The binder, an antibody Fv, covered a patch of helices and loops on a DUF952 domain-containing protein from Devosia. Proline, methionine, valine and alanine made much of this surface nonpolar, with charged and polar side chains alongside.

Target sequence: MVYKIVSPGVWRLAQSSTAVPPMPVDQADGFIHLSTARQLNETLALHFAGRSEVVLLAVITSQIAGDLKWETSRGGDLFPHLYGVLPSQAIAWHQQIAVAVDGTCALPERVR

Starting Fv: VH: QVQLQQSGPELEKPGASVKISCKASGYTSRSYFTNWVKQSHGKSLEWIGLIFHGNGKTSYNQKFRGKATLTVDKSSSTAYMDLLSLTSEDSAVYFCARNDYFDYYLEYWGSGTPVTVSS VL: DIELTQSPAIMSASPGEKVTMTCSASSSGFYIHWYQQKSGTSPKRWIYDAYTLTSGVPGRFSGSGSGNSYSLTISSVEAEDDATYYCQQEQIKRQTFGSGTKVEIK

The two are predicted to dock like this:
Amino acid sequence: MVYKIVSPGVWRLAQSSTAVPPMPVDQADGFIHLSTARQLNETLALHFAGRSEVVLLAVITSQIAGDLKWETSRGGDLFPHLYGVLPSQAIAWHQQIAVAVDGTCALPERVR
Amino acid sequence: QVQLQQSGPELEKPGASVKISCKASGYTSRSYFTNWVKQSHGKSLEWIGLIFHGNGKTSYNQKFRGKATLTVDKSSSTAYMDLLSLTSEDSAVYFCARNDYFDYYLEYWGSGTPVTVSS
Amino acid sequence: DIELTQSPAIMSASPGEKVTMTCSASSSGFYIHWYQQKSGTSPKRWIYDAYTLTSGVPGRFSGSGSGNSYSLTISSVEAEDDATYYCQQEQIKRQTFGSGTKVEIK
Repeated sequence: MVYKIVSPGVWRLAQSSTAVPPMPVDQADGFIHLSTARQLNETLALHFAGRSEVVLLAVITSQIAGDLKWETSRGGDLFPHLYGVLPSQAIAWHQQIAVAVDGTCALPERVR
Repeated sequence: QVQLQQSGPELEKPGASVKISCKASGYTSRSYFTNWVKQSHGKSLEWIGLIFHGNGKTSYNQKFRGKATLTVDKSSSTAYMDLLSLTSEDSAVYFCARNDYFDYYLEYWGSGTPVTVSS
Repeated sequence: DIELTQSPAIMSASPGEKVTMTCSASSSGFYIHWYQQKSGTSPKRWIYDAYTLTSGVPGRFSGSGSGNSYSLTISSVEAEDDATYYCQQEQIKRQTFGSGTKVEIK
């Protein structure tokens, strides 16, 4: 599993579409940003602090493997980058979560 | 609370250049896009371009290529717009506005920087 | 070129009237967003993701539409609704504003 964080509006569009729409940062960088379970807390704290409503998407890695690259990013760690479309059918589950103003978040236990 | 503080009014001669700034405060821990919007007196909003604070990548409305140049200083959370070769048609209020790294709507707006180009 | 066409450009209404304005996109893909601007001030996010009211926006406002055509409705206008309303849509590497609808309350 890799994970995508989207706005509720983008998730609503994805549910009536064959694909999850890219976020602004995905368009700017030219690939869809994804996270591993271990990378989620830092990503949420850096970009989503104080947001009461974000949607966590669990992505089936095997369904995107052909376009998935692991590339060095912040801190020198490898991050999953999807150079292609994120199919709505690749989403195993979704959950709305809240991020505290200090950047902390209680992730679902099924994040692993 | 996020606030966008813009530099003060500018009065310039034709042919001059001006650099206006937009400093974000309140939430400096999130990556975001700074958009610039022109509003001439009594006219609608025109999108000039955007810059991603994270890596400095830009996108411009074709109408403003060669007129506007967007830059950021990541360490100070400040975005800049340079307007070149000013004419009276550049007289307007210039807004900065911010969207977050995953939202397309412009959540926060500066109060605007009036630019007047004397004839 | 991708355009957002707003109509009408100007409308007048008396308090209590229902008003509707439209925003038509030349292409689709993402939701449109609405901004309110009062004279001498900066725009404010009003309705985002087509349907969602910004916190503090009165319940008399609503957003509707899908695909290429969206509307903003005020069910019963009040004097404080006197403003210009702009739609906005994101596109690949570009943001576009509509020309605006000026609502004048008599």

All structures and outcomes here were computed, and none came from an assay. Numbering is sequential along each chain, not by an antibody scheme. Binder residues are marked heavy or light; unmarked residues are the target's.

## Variant 1: heavy N55Y and Y104I

Heavy Asn55 in CDR-H2 hydrogen-bonded to Asp29. Heavy Tyr104 in CDR-H3 lay against Met23, Pro24 and Gln27, and hydrogen-bonded to Gln27 and the Pro22 backbone. Predicted binding deteriorated sharply versus the starting design, which remained the baseline.

Heavy Tyr55 still bonded to Asp29, but heavy Ile104 kept only Pro24, and heavy Tyr101 lost its backbone bond to Val25. Removing the ring and hydroxyl of heavy Tyr104 was the likelier cause, though the replacements were not separated.

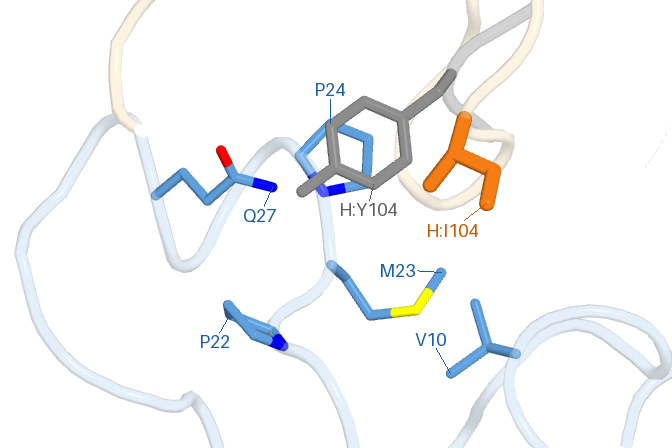
Heavy Y104I beside Val10, Pro22, Met23, Pro24 and Gln27, with the old side chain gray, the new one orange and target residues blue. Each close-up shows one of several predicted models, with close polar atoms joined by dashes; some don't hold up in repeat predictions, and the text doesn't count them.

## Variant 2: light Y31G

Light Tyr31 in CDR-L1 rested on Leu13. Computed binding was essentially unaltered, and the baseline stayed. Glycine only grazed Leu13, so the ring seemed dispensable.

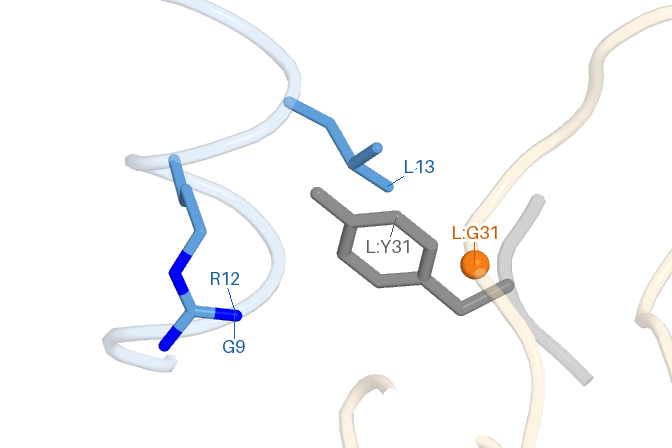
Light Y31G beside Gly9, Arg12 and Leu13.

## Variant 3: heavy N99Y

Heavy Asn99 in CDR-H3 only brushed Pro24. The modeled complex suggested that tyrosine loosened binding, and it was dropped. It found no stable target contact, and the binder shifted, rearranging contacts around Ala28 and His47. The ring may have been too bulky here.

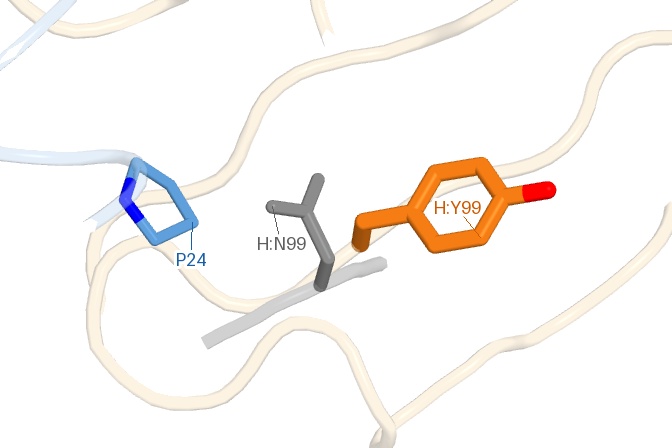
Heavy N99Y near Pro24.

## Variant 4: light Y31L and K93L

Light Tyr31 touched Leu13, while light Lys93 in CDR-L3 hydrogen-bonded through its backbone to Gln27. This variant was predicted to bind more tightly and became the baseline.

Light Leu31 met Gly9 and Leu13, and light Leu93 kept the backbone bond while packing against Gln27 and Ala28. Heavy Tyr104 exchanged its Gln27 contacts for Val10. Added nonpolar contact probably helped, but neither leucine could be credited alone.

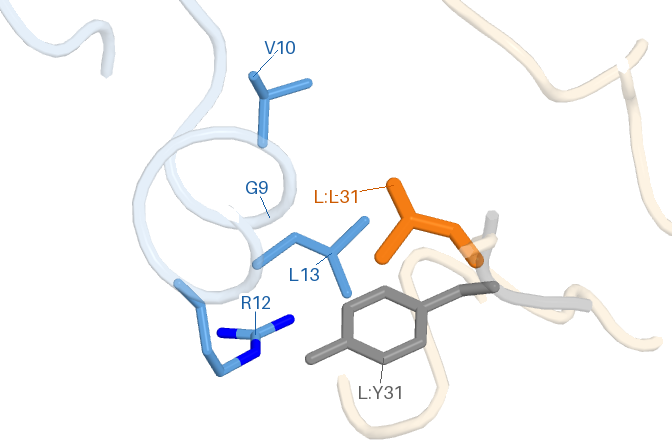
Light Y31L beside Gly9, Val10, Arg12 and Leu13.

## Variant 5: light G29V and L93N

Light Gly29 in CDR-L1 skimmed Leu13, and light Leu93 covered Gln27 and Ala28. Together, the replacements appeared to disfavor binding in the model and were not kept. Light Val29 made no lasting contact, while light Asn93 retained only the backbone bond. The lost leucine packing plausibly mattered, though the valine may also have cost something.

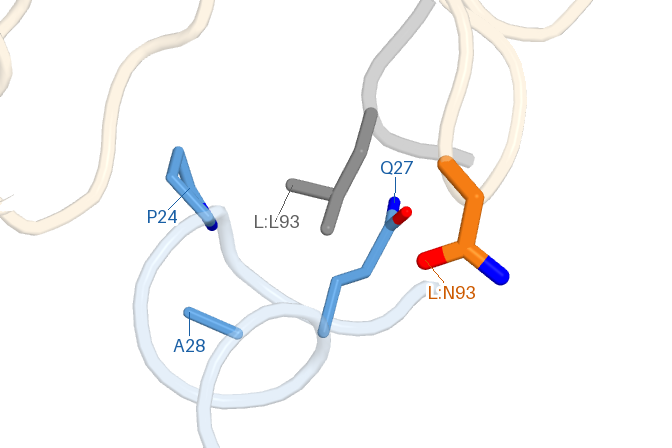
Light L93N beside Pro24, Gln27 and Ala28.

## Variant 6: heavy Y101Q

Heavy Tyr101 in CDR-H3 lay against Val25 and His47, with a backbone-to-backbone hydrogen bond to Val25. The predicted consequence was strengthened binding, and the replacement joined the baseline.

Glutamine preserved both Val25 interactions and hydrogen-bonded to His47. Light Leu31 also reached Val10, and light Asp49 bonded to Ser7. A flexible amide probably suited the histidine's polar ring better than aromatic packing had.

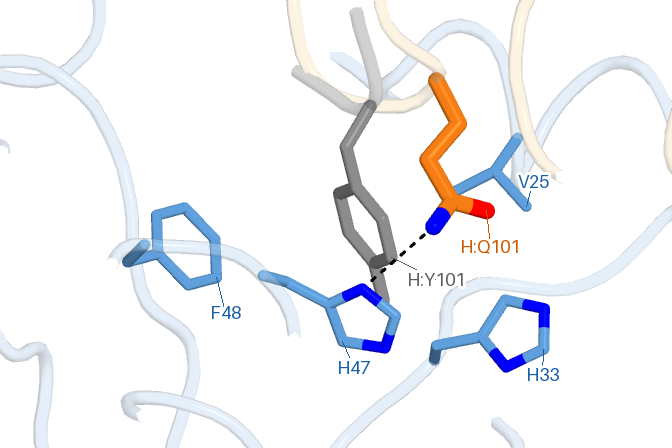
Heavy Y101Q beside Val25, His33, His47 and Phe48.

## Variant 7: light G29N and Y51S

Light Gly29 scarcely reached Leu13, and light Tyr51 in CDR-L2 leaned on Arg12. Predicted binding held steady, and neither replacement was adopted. Light Asn29 grazed Leu13 and Pro21, and light Ser51 hardly met Arg12, suggesting that packing on this arginine contributed little.

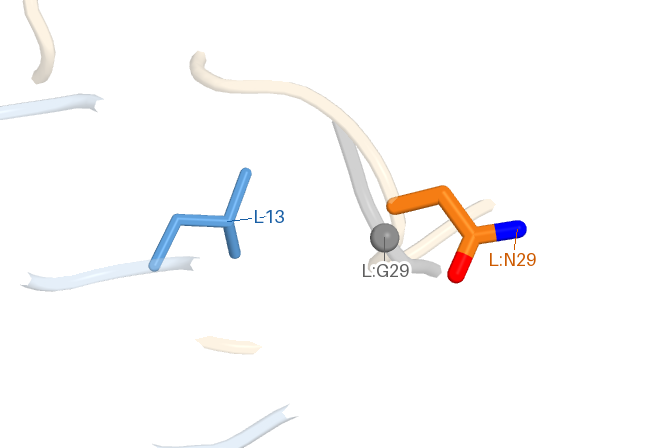
Light G29N near Leu13.

## Variant 8: heavy Y104V and light L93D

Heavy Tyr104 contacted Val10, Met23 and Pro24 and bonded to the Pro22 backbone. Light Leu93 engaged Gln27 and Ala28. Computed binding was far weaker, so the baseline stood.

Heavy Val104 touched only Pro24, and light Asp93 had no stable contact. This echoed variant 1, where a branched aliphatic residue also could not span the tyrosine's site. Trading leucine packing for a charge may have added to the loss.

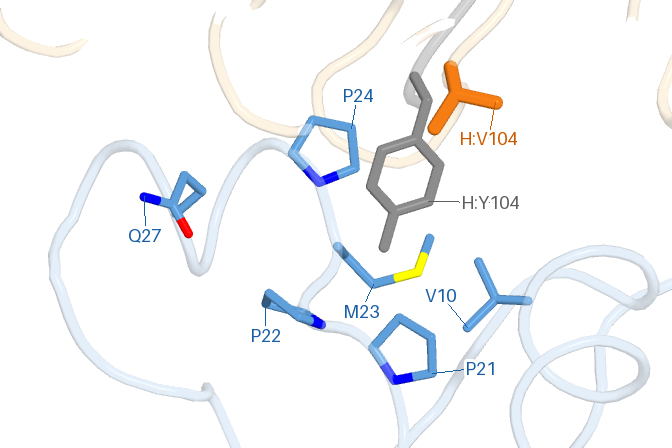
Heavy Y104V beside Val10, Pro21 to Pro24, and Gln27.

## Variant 9: heavy N55M

Heavy Asn55 hydrogen-bonded to Asp29. The model suggested no real change in binding, and asparagine stayed. Methionine only brushed Ala28 and Asp29, so the bond seemed to be worth little, perhaps because water competed for it.

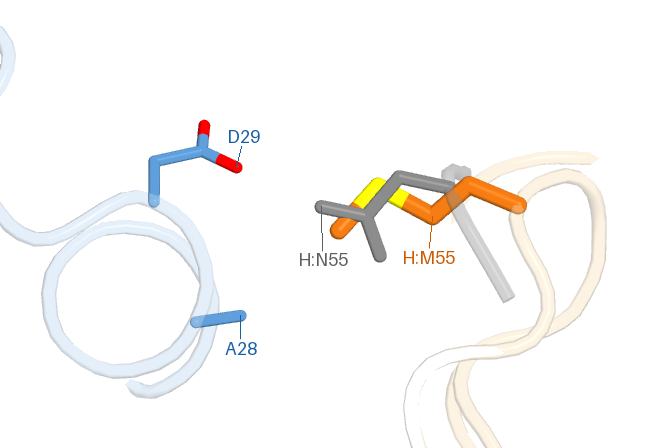
Heavy N55M beside Ala28 and Asp29.

## Variant 10: heavy D103E

Heavy Asp103 in CDR-H3 formed a salt bridge with Arg51. The variant was predicted to bind much like the baseline and was not kept. Glutamate maintained the bridge, which suggested that either length of acid could serve.

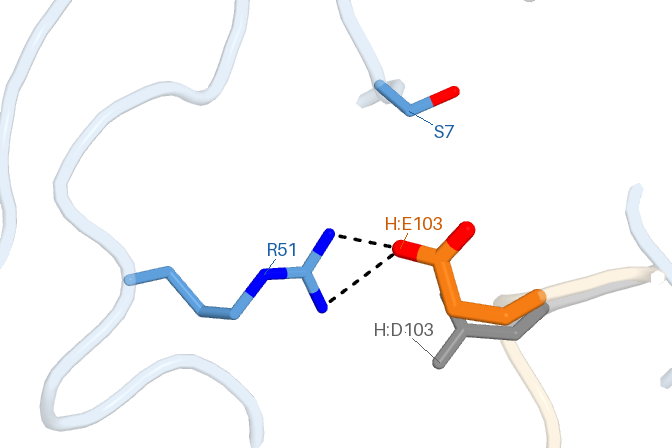
Heavy D103E beside Ser7 and Arg51.

## Variant 11: light L31I

Light Leu31 sat against Val10 and Leu13. Taken on its own, the replacement appeared binding-neutral in the model, and leucine remained. Isoleucine touched both residues plus Gly9, consistent with a position tolerant of different shapes.

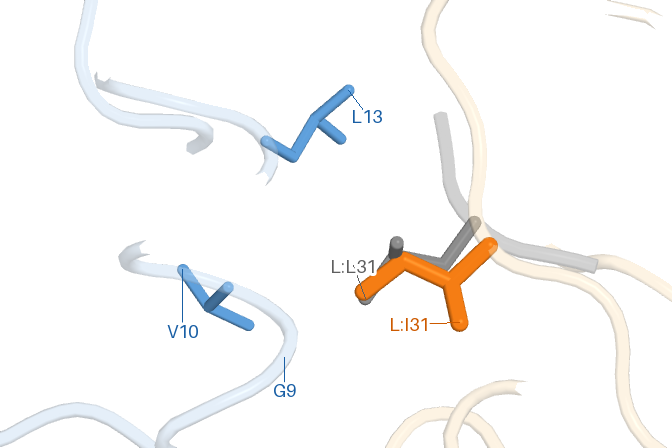
Light L31I beside Gly9, Val10 and Leu13.

## Variant 12: heavy N99Q and light E90Y

Heavy Asn99 grazed Pro24, and light Glu90 in CDR-L3 hydrogen-bonded to Gln27. The pair strengthened predicted binding and became the baseline.

Light Tyr90 still bonded to Gln27 and added packing on it and Pro24, while heavy Gln99 remained marginal. Heavy Asn55 gained a bond to the Ala28 backbone, and light Leu93 lost its bond to Gln27. Aromatic rings pack well on proline, making the tyrosine the likelier contributor, although it was not tested alone.

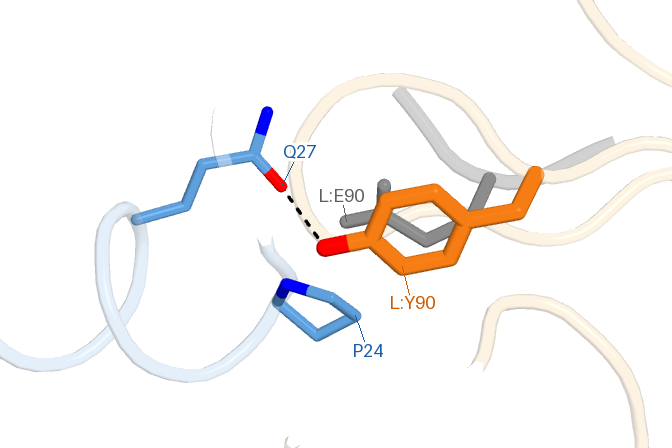
Light E90Y beside Pro24 and Gln27.

## Variant 13: heavy R30T and F52Y

Heavy Arg30 in CDR-H1 lay on His47 and bonded to the His47 and Ala49 backbones, close to the like charge of Arg51. Heavy Phe52 in CDR-H2 covered Val25 and Ala28. Predicted binding held level, leaving the baseline in place.

Heavy Thr30 lost steady contact, heavy Tyr52 packed as before, and heavy Gln101 gained packing on His47. Relief of charge repulsion may have offset the lost bonds.

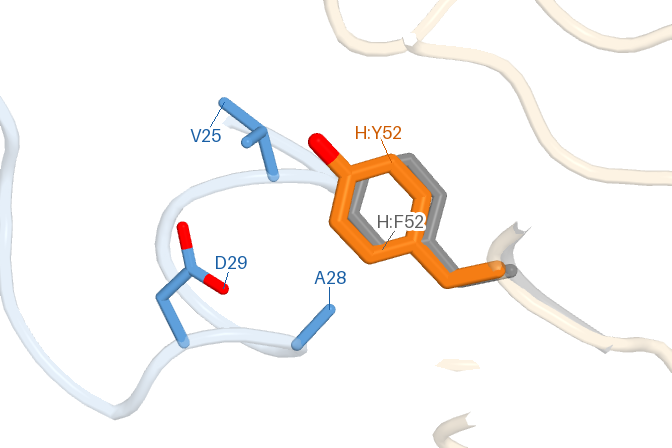
Heavy F52Y beside Val25, Ala28 and Asp29.

## Variant 14: light Y90H and I92E

Light Tyr90 engaged Pro24 and Gln27, while light Ile92 in CDR-L3 just reached Gln27. Binding was computed to be about the same, and the pair was set aside. Light His90 held only Pro24, light Glu92 stayed peripheral, and light Leu93 regained its backbone bond to Gln27. A ring against Pro24 may have been enough.

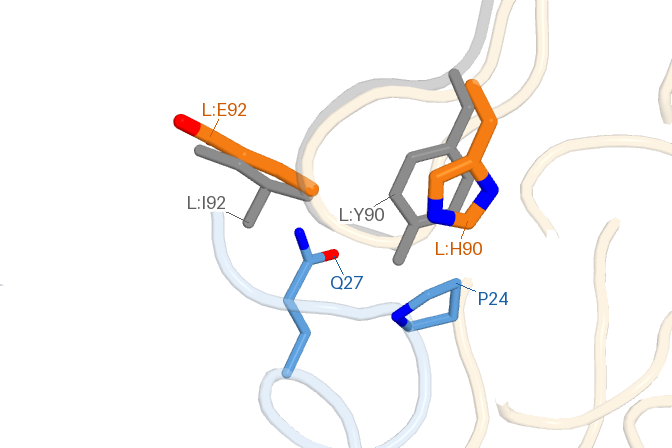
Light Y90H and I92E beside Pro24 and Gln27.

## Variant 15: heavy D103E and light I92N

Heavy Asp103 paired with Arg51, and light Ile92 skimmed Gln27. The modeled complex suggested unchanged binding, and neither replacement was retained. Heavy Glu103 kept the salt bridge and added packing on Arg51 without evident benefit, while light Asn92 hardly touched Gln27.

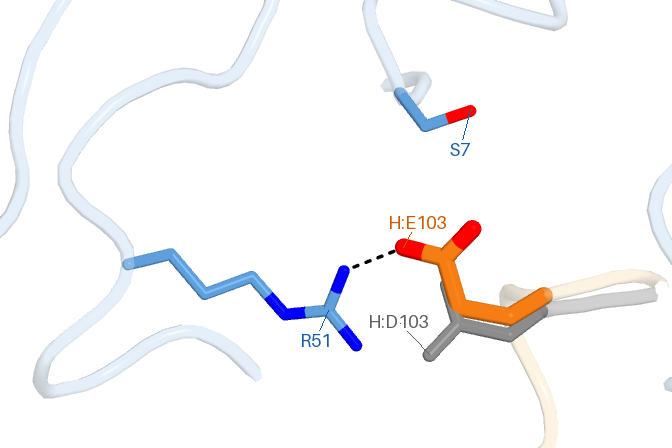
Heavy D103E with Ser7 and Arg51.

## The resulting design

The best design was variant 12, carrying heavy N99Q and Y101Q with light Y31L, E90Y and K93L. It was predicted to bind far better than the start, with a confidently modeled interface.

Its sequence: VH: QVQLQQSGPELEKPGASVKISCKASGYTSRSYFTNWVKQSHGKSLEWIGLIFHGNGKTSYNQKFRGKATLTVDKSSSTAYMDLLSLTSEDSAVYFCARQDQFDYYLEYWGSGTPVTVSS VL: DIELTQSPAIMSASPGEKVTMTCSASSSGFLIHWYQQKSGTSPKRWIYDAYTLTSGVPGRFSGSGSGNSYSLTISSVEAEDDATYYCQQYQILRQTFGSGTKVEIK

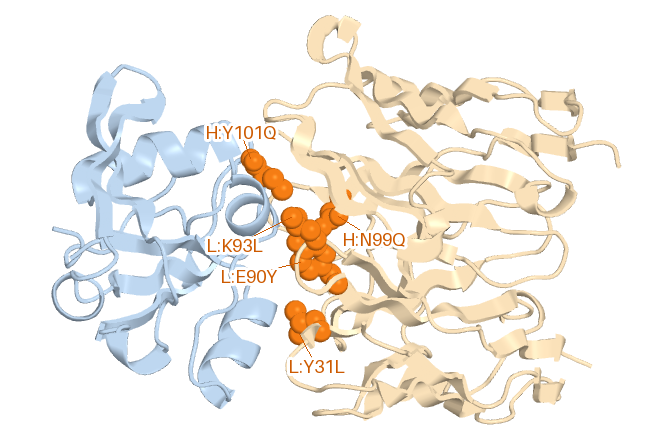
The whole final complex, with the target pale blue, the binder pale orange and side chains that differ from the start as orange spheres.

## What the predictions favored

The predictions favored close coverage of the target from Pro22 to Ala28. That meant tyrosine at heavy 104, a ring at light 90 and leucine at light 93, each inferred from paired replacements. The clearest single gain was glutamine at heavy 101, which bonded to His47 while holding Val25. Heavy Phe33 and Phe102 supplied further packing and heavy Asp100 paired with Arg51, but none was varied. Either acid served at heavy 103.

Light 31 accepted leucine or isoleucine, and heavy 30, 52 and 55 and light 51 and 92 each tolerated a replacement without gain. The predictions argued against a bulky ring at heavy 99 and, with the caveat of pairing, against short polar or acidic residues at light 93 and above all smaller aliphatic residues in place of heavy Tyr104.